# Side-chain edits in an antibody Fv modelled against an ABM domain protein

The binder, an antibody Fv, covered an acidic helix, the loop that follows it and parts of a nearby loop and helix on its target, an ABM domain-containing protein from Gammaproteobacteria. Every structure and outcome described here was computed, and none was measured.

Target sequence: MSKVILQGHILVPDNDLETVTKALVVHKELTLEEPGCIVFRVSQSTLQPNRFEVYEEFTSREAFEAHQQRIKASEWGEISKNVTRHYQVTDVPTS

Starting Fv: VH: QVQLVQSGAEVKKPGASVKVSCKAFGYTFTNHYMHWVRQAPGQGLEWVGWILPGGGGTNYAQKFQGRVTMTRDTSISTAYMELSRLRSDDTAVYYCARVGRGKRGFAIWGQGTMVTVSS VL: DIQMTQSPSSVSASVGDRVTIACRASESISDFLNWYQQRPGKAPQLLIYAADNLHSGVPSRFSGSGSGTDFTLTINSLQPEDFATYYCQQFYSIPLTFGGGTKLEIK

In silico complex, binder last:
Amino acid sequence: MSKVILQGHILVPDNDLETVTKALVVHKELTLEEPGCIVFRVSQSTLQPNRFEVYEEFTSREAFEAHQQRIKASEWGEISKNVTRHYQVTDVPTS
Amino acid sequence: QVQLVQSGAEVKKPGASVKVSCKAFGYTFTNHYMHWVRQAPGQGLEWVGWILPGGGGTNYAQKFQGRVTMTRDTSISTAYMELSRLRSDDTAVYYCARVGRGKRGFAIWGQGTMVTVSS
Amino acid sequence: DIQMTQSPSSVSASVGDRVTIACRASESISDFLNWYQQRPGKAPQLLIYAADNLHSGVPSRFSGSGSGTDFTLTINSLQPEDFATYYCQQFYSIPLTFGGGTKLEIK
Repeated sequence: MSKVILQGHILVPDNDLETVTKALVVHKELTLEEPGCIVFRVSQSTLQPNRFEVYEEFTSREAFEAHQQRIKASEWGEISKNVTRHYQVTDVPTS
Repeated sequence: QVQLVQSGAEVKKPGASVKVSCKAFGYTFTNHYMHWVRQAPGQGLEWVGWILPGGGGTNYAQKFQGRVTMTRDTSISTAYMELSRLRSDDTAVYYCARVGRGKRGFAIWGQGTMVTVSS
Repeated sequence: DIQMTQSPSSVSASVGDRVTIACRASESISDFLNWYQQRPGKAPQLLIYAADNLHSGVPSRFSGSGSGTDFTLTINSLQPEDFATYYCQQFYSIPLTFGGGTKLEIK
């Protein structure tokens, strides 16, 4: 079994910043309710308000892919359509 | 006072369909998954699937794929589960359930809807 | 699919007794294990989440332990209201799955 870690950042266009920031609160709550979600952290950079640091952990590739499927079909997906994403996704073996 | 209230008992013949409703109170309906769980008389609990009310996305347990459809009406904070091509072993109490905030478990349950399938 | 096996399937006990109920997962589920209590004719109620965290309002005589594949629910000093069926449930991956249940009956 491999844990999945996503980490990196997103860049939010200035025109979308307020809307995306509010939508992130709901997106975090939903993600934390998903089976297999271990960690979901998002924090806004104090120096670059349009930059958000992202860190996620899931118990498996299956849990991570279910999460990604939700995003595609969600209100979050529409609200965040102009956000650019700079992520690394890593499978980490567990014992 | 978070609460889930389900529609009343149904009696159906084999081959028919049933649609069970679950109305949510006391929280923002679109901010939480809605799960469905069933229990045949004298038996254990079985997860049917979930719907995400905000966008309408769903995930169904494999054994129900092709026969179950979960929908919602966000204007009245109501989730629906429809099960088609009913057979006698679909006789069960059907529950809607929601994960508790910060709990990774079903802290909130509807009262259950008995669906009886008999000829 | 992750199979959840409970034992025993039933227990006969007296008020004041200590009871343990076991739950085994077919593969590691970390601490993603919940326990529910169900009284006849009622919906299940969450007792314990994430293996060992008591849900709000649950009496301290209930406790959970375990990680990985082997989990235990313990009820200390049984009360009359504790005679019910108990289910474990993994929240690790879909499909979510429950144990077969343990019926706790008065002796």

Numbering is sequential along each chain. Binder residues are marked heavy or light, and unmarked residues belong to the target.

At the start, heavy H32, heavy Y33 and heavy R101 met the helix glutamates E33, E34 and E29, respectively. Light F32 and CDR-L3 covered P35 through I38, along with T59. Each variant was compared with the parent sequence, meaning the best design up to that point.

## 1. Heavy H32K

The heavy H32K variant's predicted affinity for the target was maintained. In CDR-H1, the histidine had touched and hydrogen-bonded to E33, whereas lysine formed salt bridges with E29 and E33. The pose shifted, however, and heavy Y33 lost its backbone hydrogen bond to E33, which may have offset the charge pairing. The parent sequence was kept.

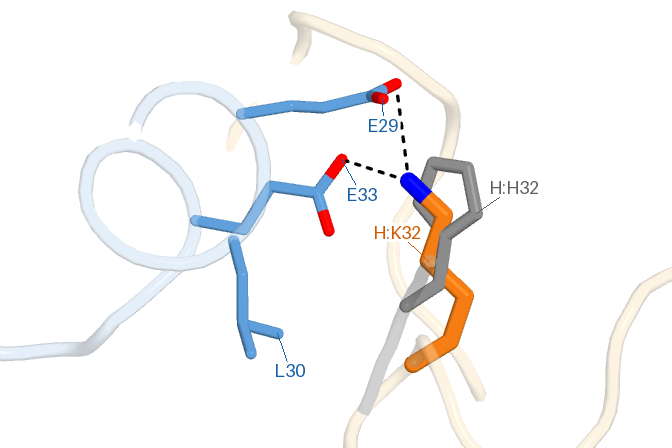
Heavy H32K beside E29, L30 and E33, with the old side chain gray, the new one orange and target residues blue. These views use one predicted model apiece and draw its polar contacts as dashes; the description keeps to bonds found in a majority of the models.

## 2. Heavy G55F

With heavy G55F, the binder was predicted to grip the target about as well as before. This CDR-H2 glycine had only grazed A73 and S74, and the new ring rested against Q69. As the pose moved, heavy W50 reached A66 but heavy Y33 left L30, suggesting an even trade. The edit was not retained.

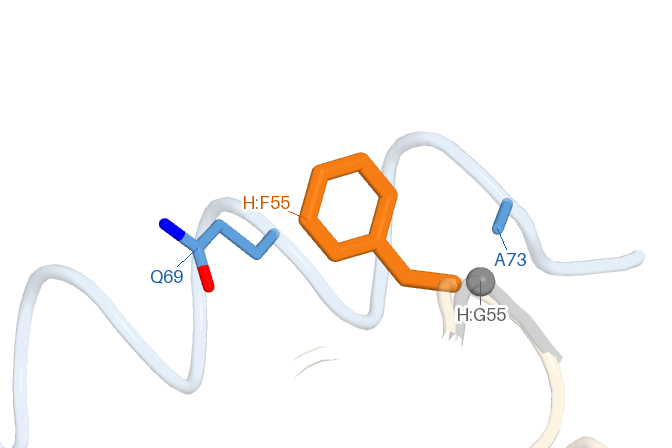
Heavy G55F near Q69 and A73, with the old binder laid onto the new pose.

## 3. Heavy L52Y

For heavy L52Y, the computed call was no difference. The CDR-H2 leucine had lain against L30 and R70, and the larger tyrosine kept only R70. In the shifted pose, the heavy G102 backbone bonded to E33, while CDR-H1 lost packing along the acidic helix. Leucine stayed.

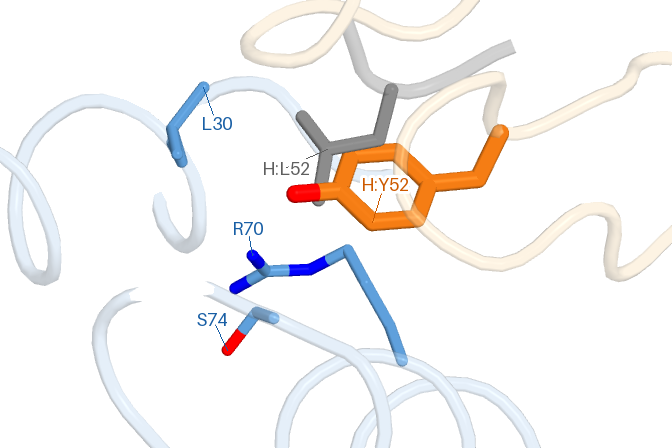
Heavy L52Y with L30, R70 and S74.

## 4. Heavy T30L and light L96M

For the binder carrying heavy T30L and light L96M, modelled association was on par with the parent sequence. The new CDR-H1 leucine merely brushed V26, where threonine had made no consistent contact. In CDR-L3, the flexible, nonpolar methionine took over leucine's packing against P35. Neither edit was carried forward.

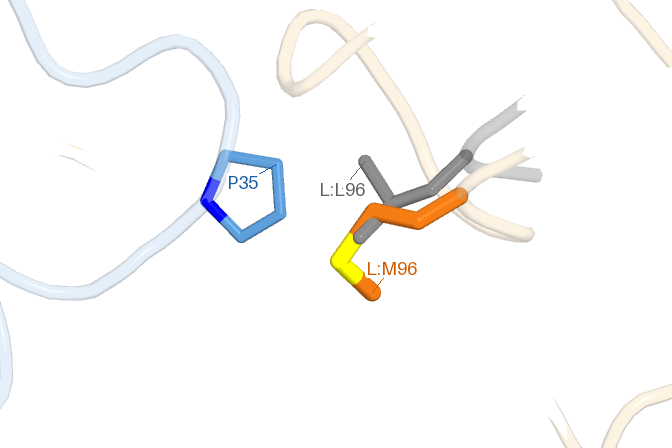
Light L96M beside P35.

## 5. Light L96Y

Light L96Y was expected to weaken binding greatly, and it was discarded. Leucine had sat against P35, but the tyrosine variant yielded no reliable complex, so its contacts could not be read. A rigid aromatic ring may have been too bulky for the space beside the proline.

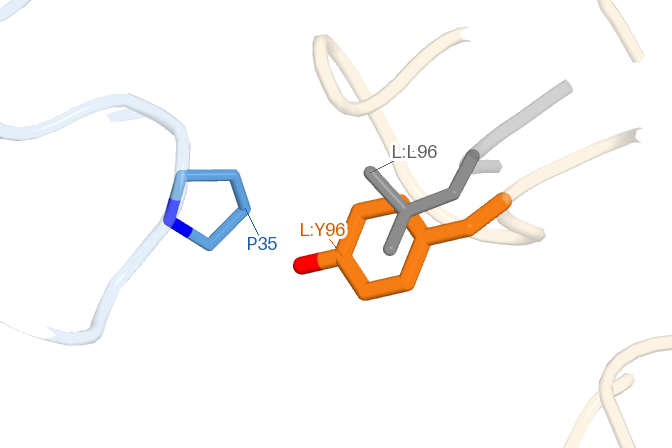
Light L96Y and target residue P35.

## 6. Heavy R104P

Against the target, the heavy R104P variant was predicted to perform far worse than the parent sequence. The CDR-H3 arginine had donated hydrogen bonds to the backbone of C37 and I38. Proline cannot supply these and also restricts loop shape. Either effect could have mattered, but no trustworthy pose emerged to distinguish them. Arginine was retained.

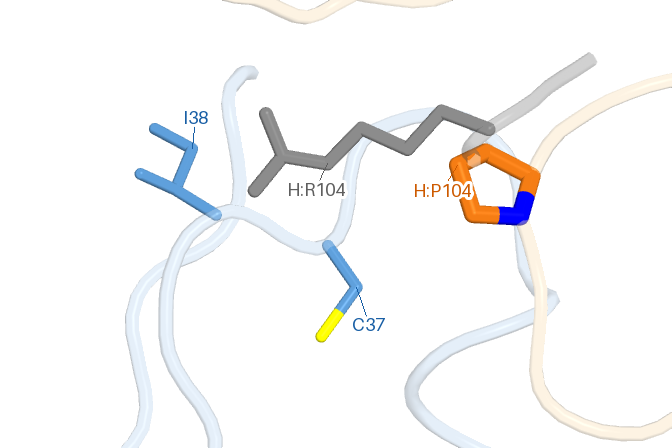
Heavy R104P with C37 and I38.

## 7. Light Y92T

The light Y92T variant's predicted affinity increased. The CDR-L3 tyrosine had packed against and hydrogen-bonded to T59, with a backbone bond to G36, whereas threonine showed only a hydrogen bond to T59. These contacts did not explain the gain, although a smaller residue may have fitted this surface more easily. The variant became the parent sequence.

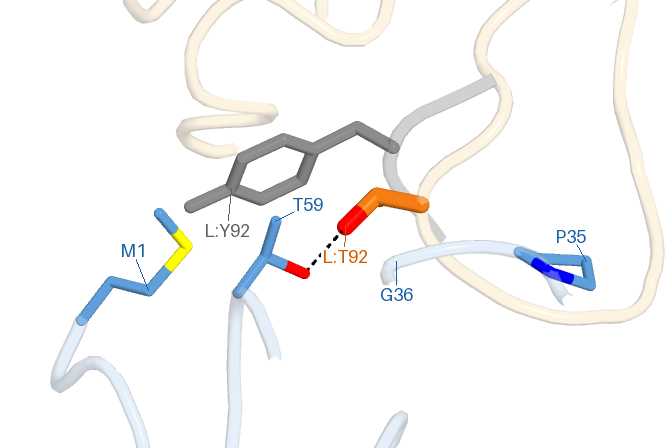
Light Y92T among M1, P35, G36 and T59.

## 8. Heavy G57Q

With heavy G57Q, the modelled binder gripped the target better. Glycine at this CDR-H2 position had made no lasting contact. Glutamine, with its long reach and terminal amide, hydrogen-bonded to the R70 backbone and leaned on A73. This new hold apparently outweighed the loss of heavy Y33 packing against R70, and the edit was carried forward.

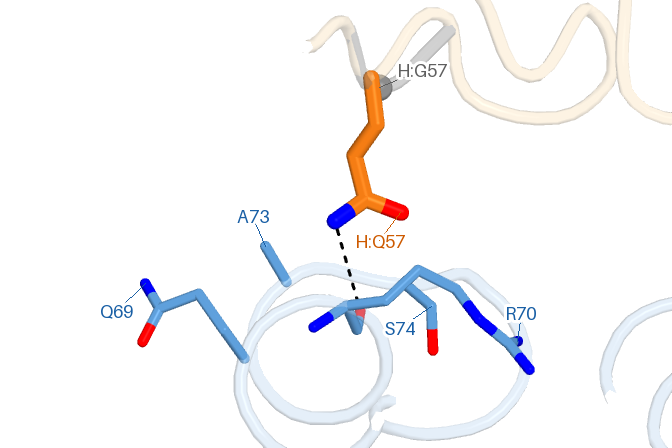
Heavy G57Q with Q69, R70, A73 and S74.

## 9. Light T92A

Light T92A drew a computed call of no difference. In the parent sequence, threonine now showed the backbone bond to G36 as well as its bond to T59. Alanine kept only the former, implying that the hydroxyl contributed little. Threonine remained in place.

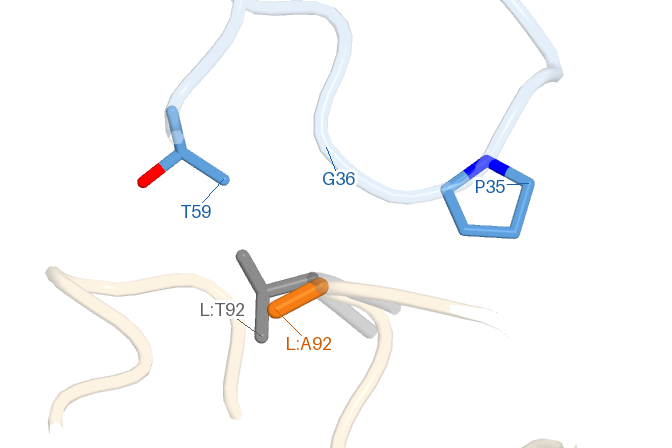
Light T92A near P35, G36 and T59.

## 10. Light F32W

For the binder carrying light F32W, predicted association was disfavored relative to the parent sequence. Both rings at this CDR-L1 position covered G36, C37, I38 and T59. With tryptophan, however, heavy R104 lost its bond to the I38 backbone, and light F91 came away from E33 and E34. The larger ring probably disturbed its neighbors, and the edit was dropped.

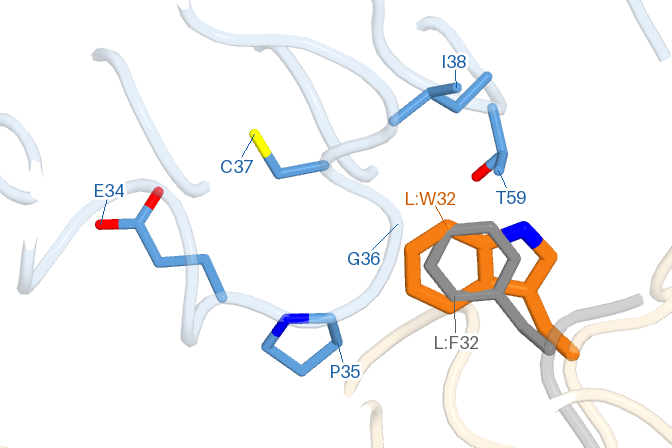
Light F32W beside T59 and the stretch from E34 to I38.

## 11. Heavy H32D

Heavy H32D was expected to weaken binding. Histidine's hydrogen bond to E33 gave way to a carboxylate close to that glutamate, making charge repulsion the likely cause. Heavy R101 gained a salt bridge to E33, seemingly too little to compensate, and heavy Q57 lost contact with A73. The parent sequence stood.

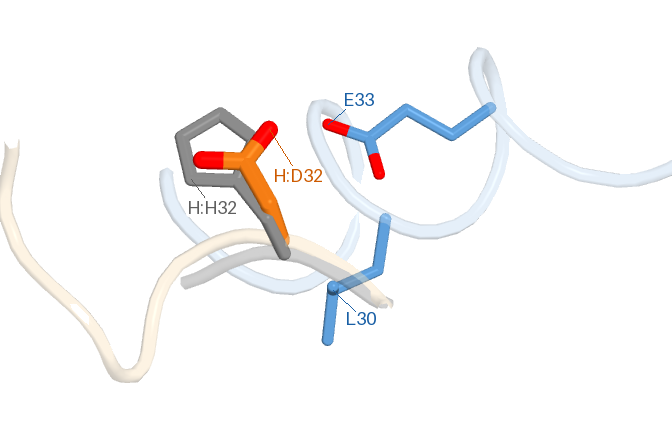
Heavy H32D with L30 and E33.

## 12. Light L96W

The light L96W variant performed far worse than the parent sequence in the predictions. Tryptophan still met P35, as leucine had, but heavy Q57 lost its hold on R70 and A73, and heavy R104 its bond to I38. Despite new contacts from heavy K103, accommodating the bulky ring appeared costly across the interface. The edit was rejected.

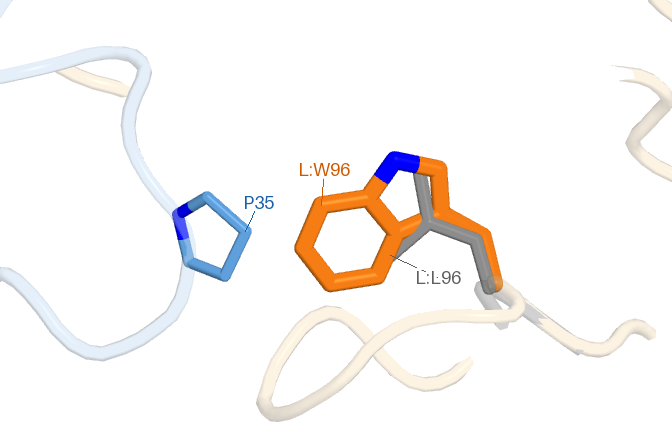
Light L96W beside P35, with the old binder laid onto the new pose.

## 13. Heavy H32Y

The heavy H32Y variant's predicted affinity decreased sharply. Histidine had bonded to E33, but with tyrosine the Fv could not be placed with confidence. Because tyrosine can also donate a hydrogen bond, its size or geometry was the more plausible problem. Histidine was kept.

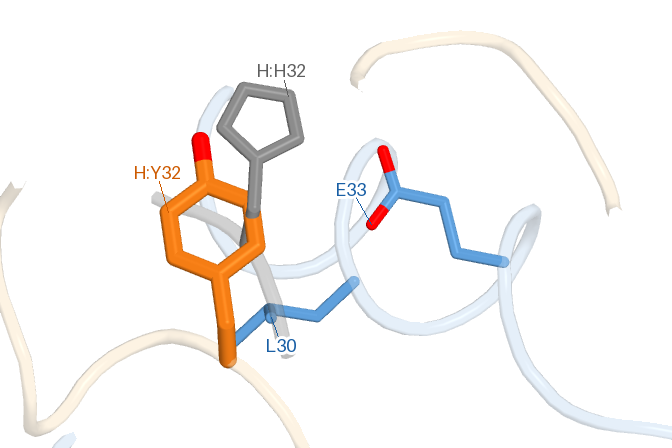
Heavy H32Y with L30 and E33.

## 14. Light L96Y

With light L96Y, now tried alongside light T92 and heavy Q57, the binder was again predicted to grip far worse. No dependable pose showed what replaced leucine's contact with P35. Taken with the tryptophan result, this suggested that the site did not tolerate large aromatics. The parent sequence was unchanged.

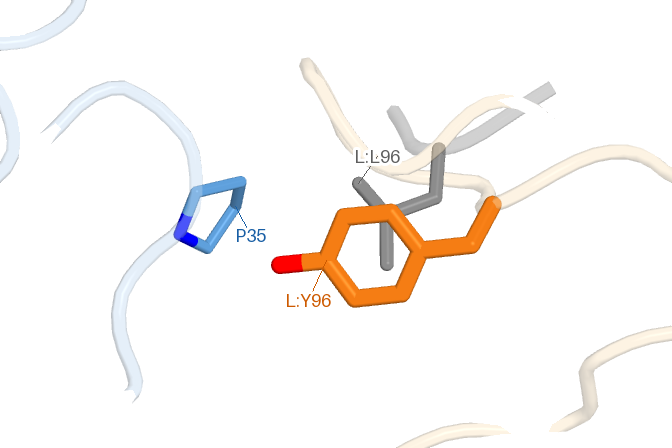
Light L96Y shown with P35.

## 15. Heavy Y33W and heavy G55K

For heavy Y33W with heavy G55K, the computed call was better. In CDR-H1, tryptophan gave up tyrosine's hydrogen bonds to E33, E34 and R70, bonded instead to the L30 backbone, and spread across L30, E34 and R70. In CDR-H2, where glycine had made no stable contact, lysine lay along S74 and E75 and formed a salt bridge with E78.

Broader packing and charge pairing were both plausible contributors, but neither edit was tested alone. Both entered the parent sequence.

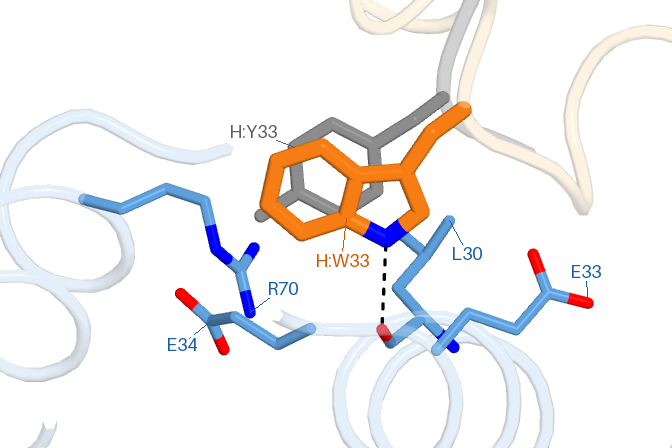
Heavy Y33W among L30, E33, E34 and R70.

## 16. Light T92Y

Light T92Y, a return to the starting residue, was expected to weaken binding greatly. Both residues touched T59 and made the backbone bond to G36, so local contacts did not account for the drop. Elsewhere, heavy W33 lost packing against L30, and light E27 left M1. The outcome agreed with a preference for small residues here, and threonine stayed.

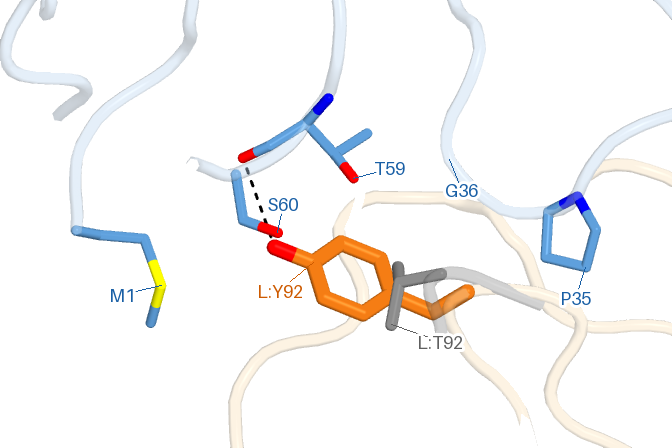
Light T92Y with M1, P35, G36, T59 and S60.

## 17. Heavy H32R and heavy W33M

The variant with heavy H32R and heavy W33M was predicted to perform worse than the parent sequence. Arginine replaced histidine's hydrogen bond with salt bridges to E29 and E33. Methionine only skimmed L30, E34 and R70 and lacked tryptophan's bond to the L30 backbone. Losing the ring may have outweighed the added charge pairing, although the edits were not separated. Neither was kept.

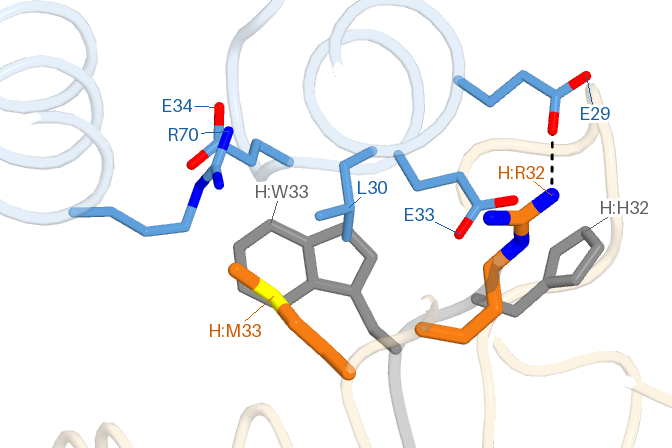
Heavy H32R and heavy W33M with E29, L30, E33, E34 and R70.

## The final design and the target's preferences

The best design was variant 15, which combined heavy Y33W, heavy G55K, heavy G57Q and light Y92T. It was predicted to bind far better than the starting Fv, with a confidently modelled interface.

Final Fv: VH: QVQLVQSGAEVKKPGASVKVSCKAFGYTFTNHWMHWVRQAPGQGLEWVGWILPGKGQTNYAQKFQGRVTMTRDTSISTAYMELSRLRSDDTAVYYCARVGRGKRGFAIWGQGTMVTVSS VL: DIQMTQSPSSVSASVGDRVTIACRASESISDFLNWYQQRPGKAPQLLIYAADNLHSGVPSRFSGSGSGTDFTLTINSLQPEDFATYYCQQFTSIPLTFGGGTKLEIK

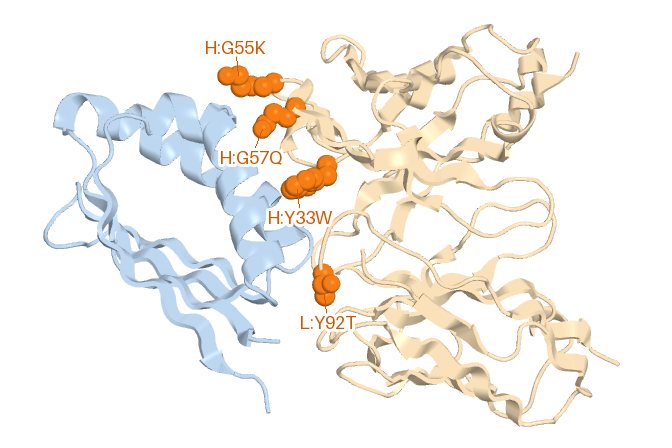
The final complex, with the target pale blue, the binder pale orange and side chains that differ from the start as orange spheres.

On the helical side, the predictions favored a hydrogen-bond donor at heavy 32 facing E33, with histidine and lysine about equal, and a broad aromatic at heavy 33 against L30, E34 and R70. They also favored long polar side chains in CDR-H2: glutamine at heavy 57 reaching the R70 backbone and, in combination with heavy W33, lysine at heavy 55 reaching E78.

Around the P35 loop, they favored an aliphatic residue of leucine's size at light 96, phenylalanine at light 32, threonine or alanine at light 92, and arginine at heavy 104 to bond with the I38 backbone. Light F91, never edited, joined light T92 in backbone bonding to G36.

The predictions disfavored aspartate or tyrosine at heavy 32, proline at heavy 104, tryptophan at light 32, tyrosine at light 92 and large aromatics at light 96. Overall, they favored extending the heavy chain's reach along the helices while adding no bulk around the loop.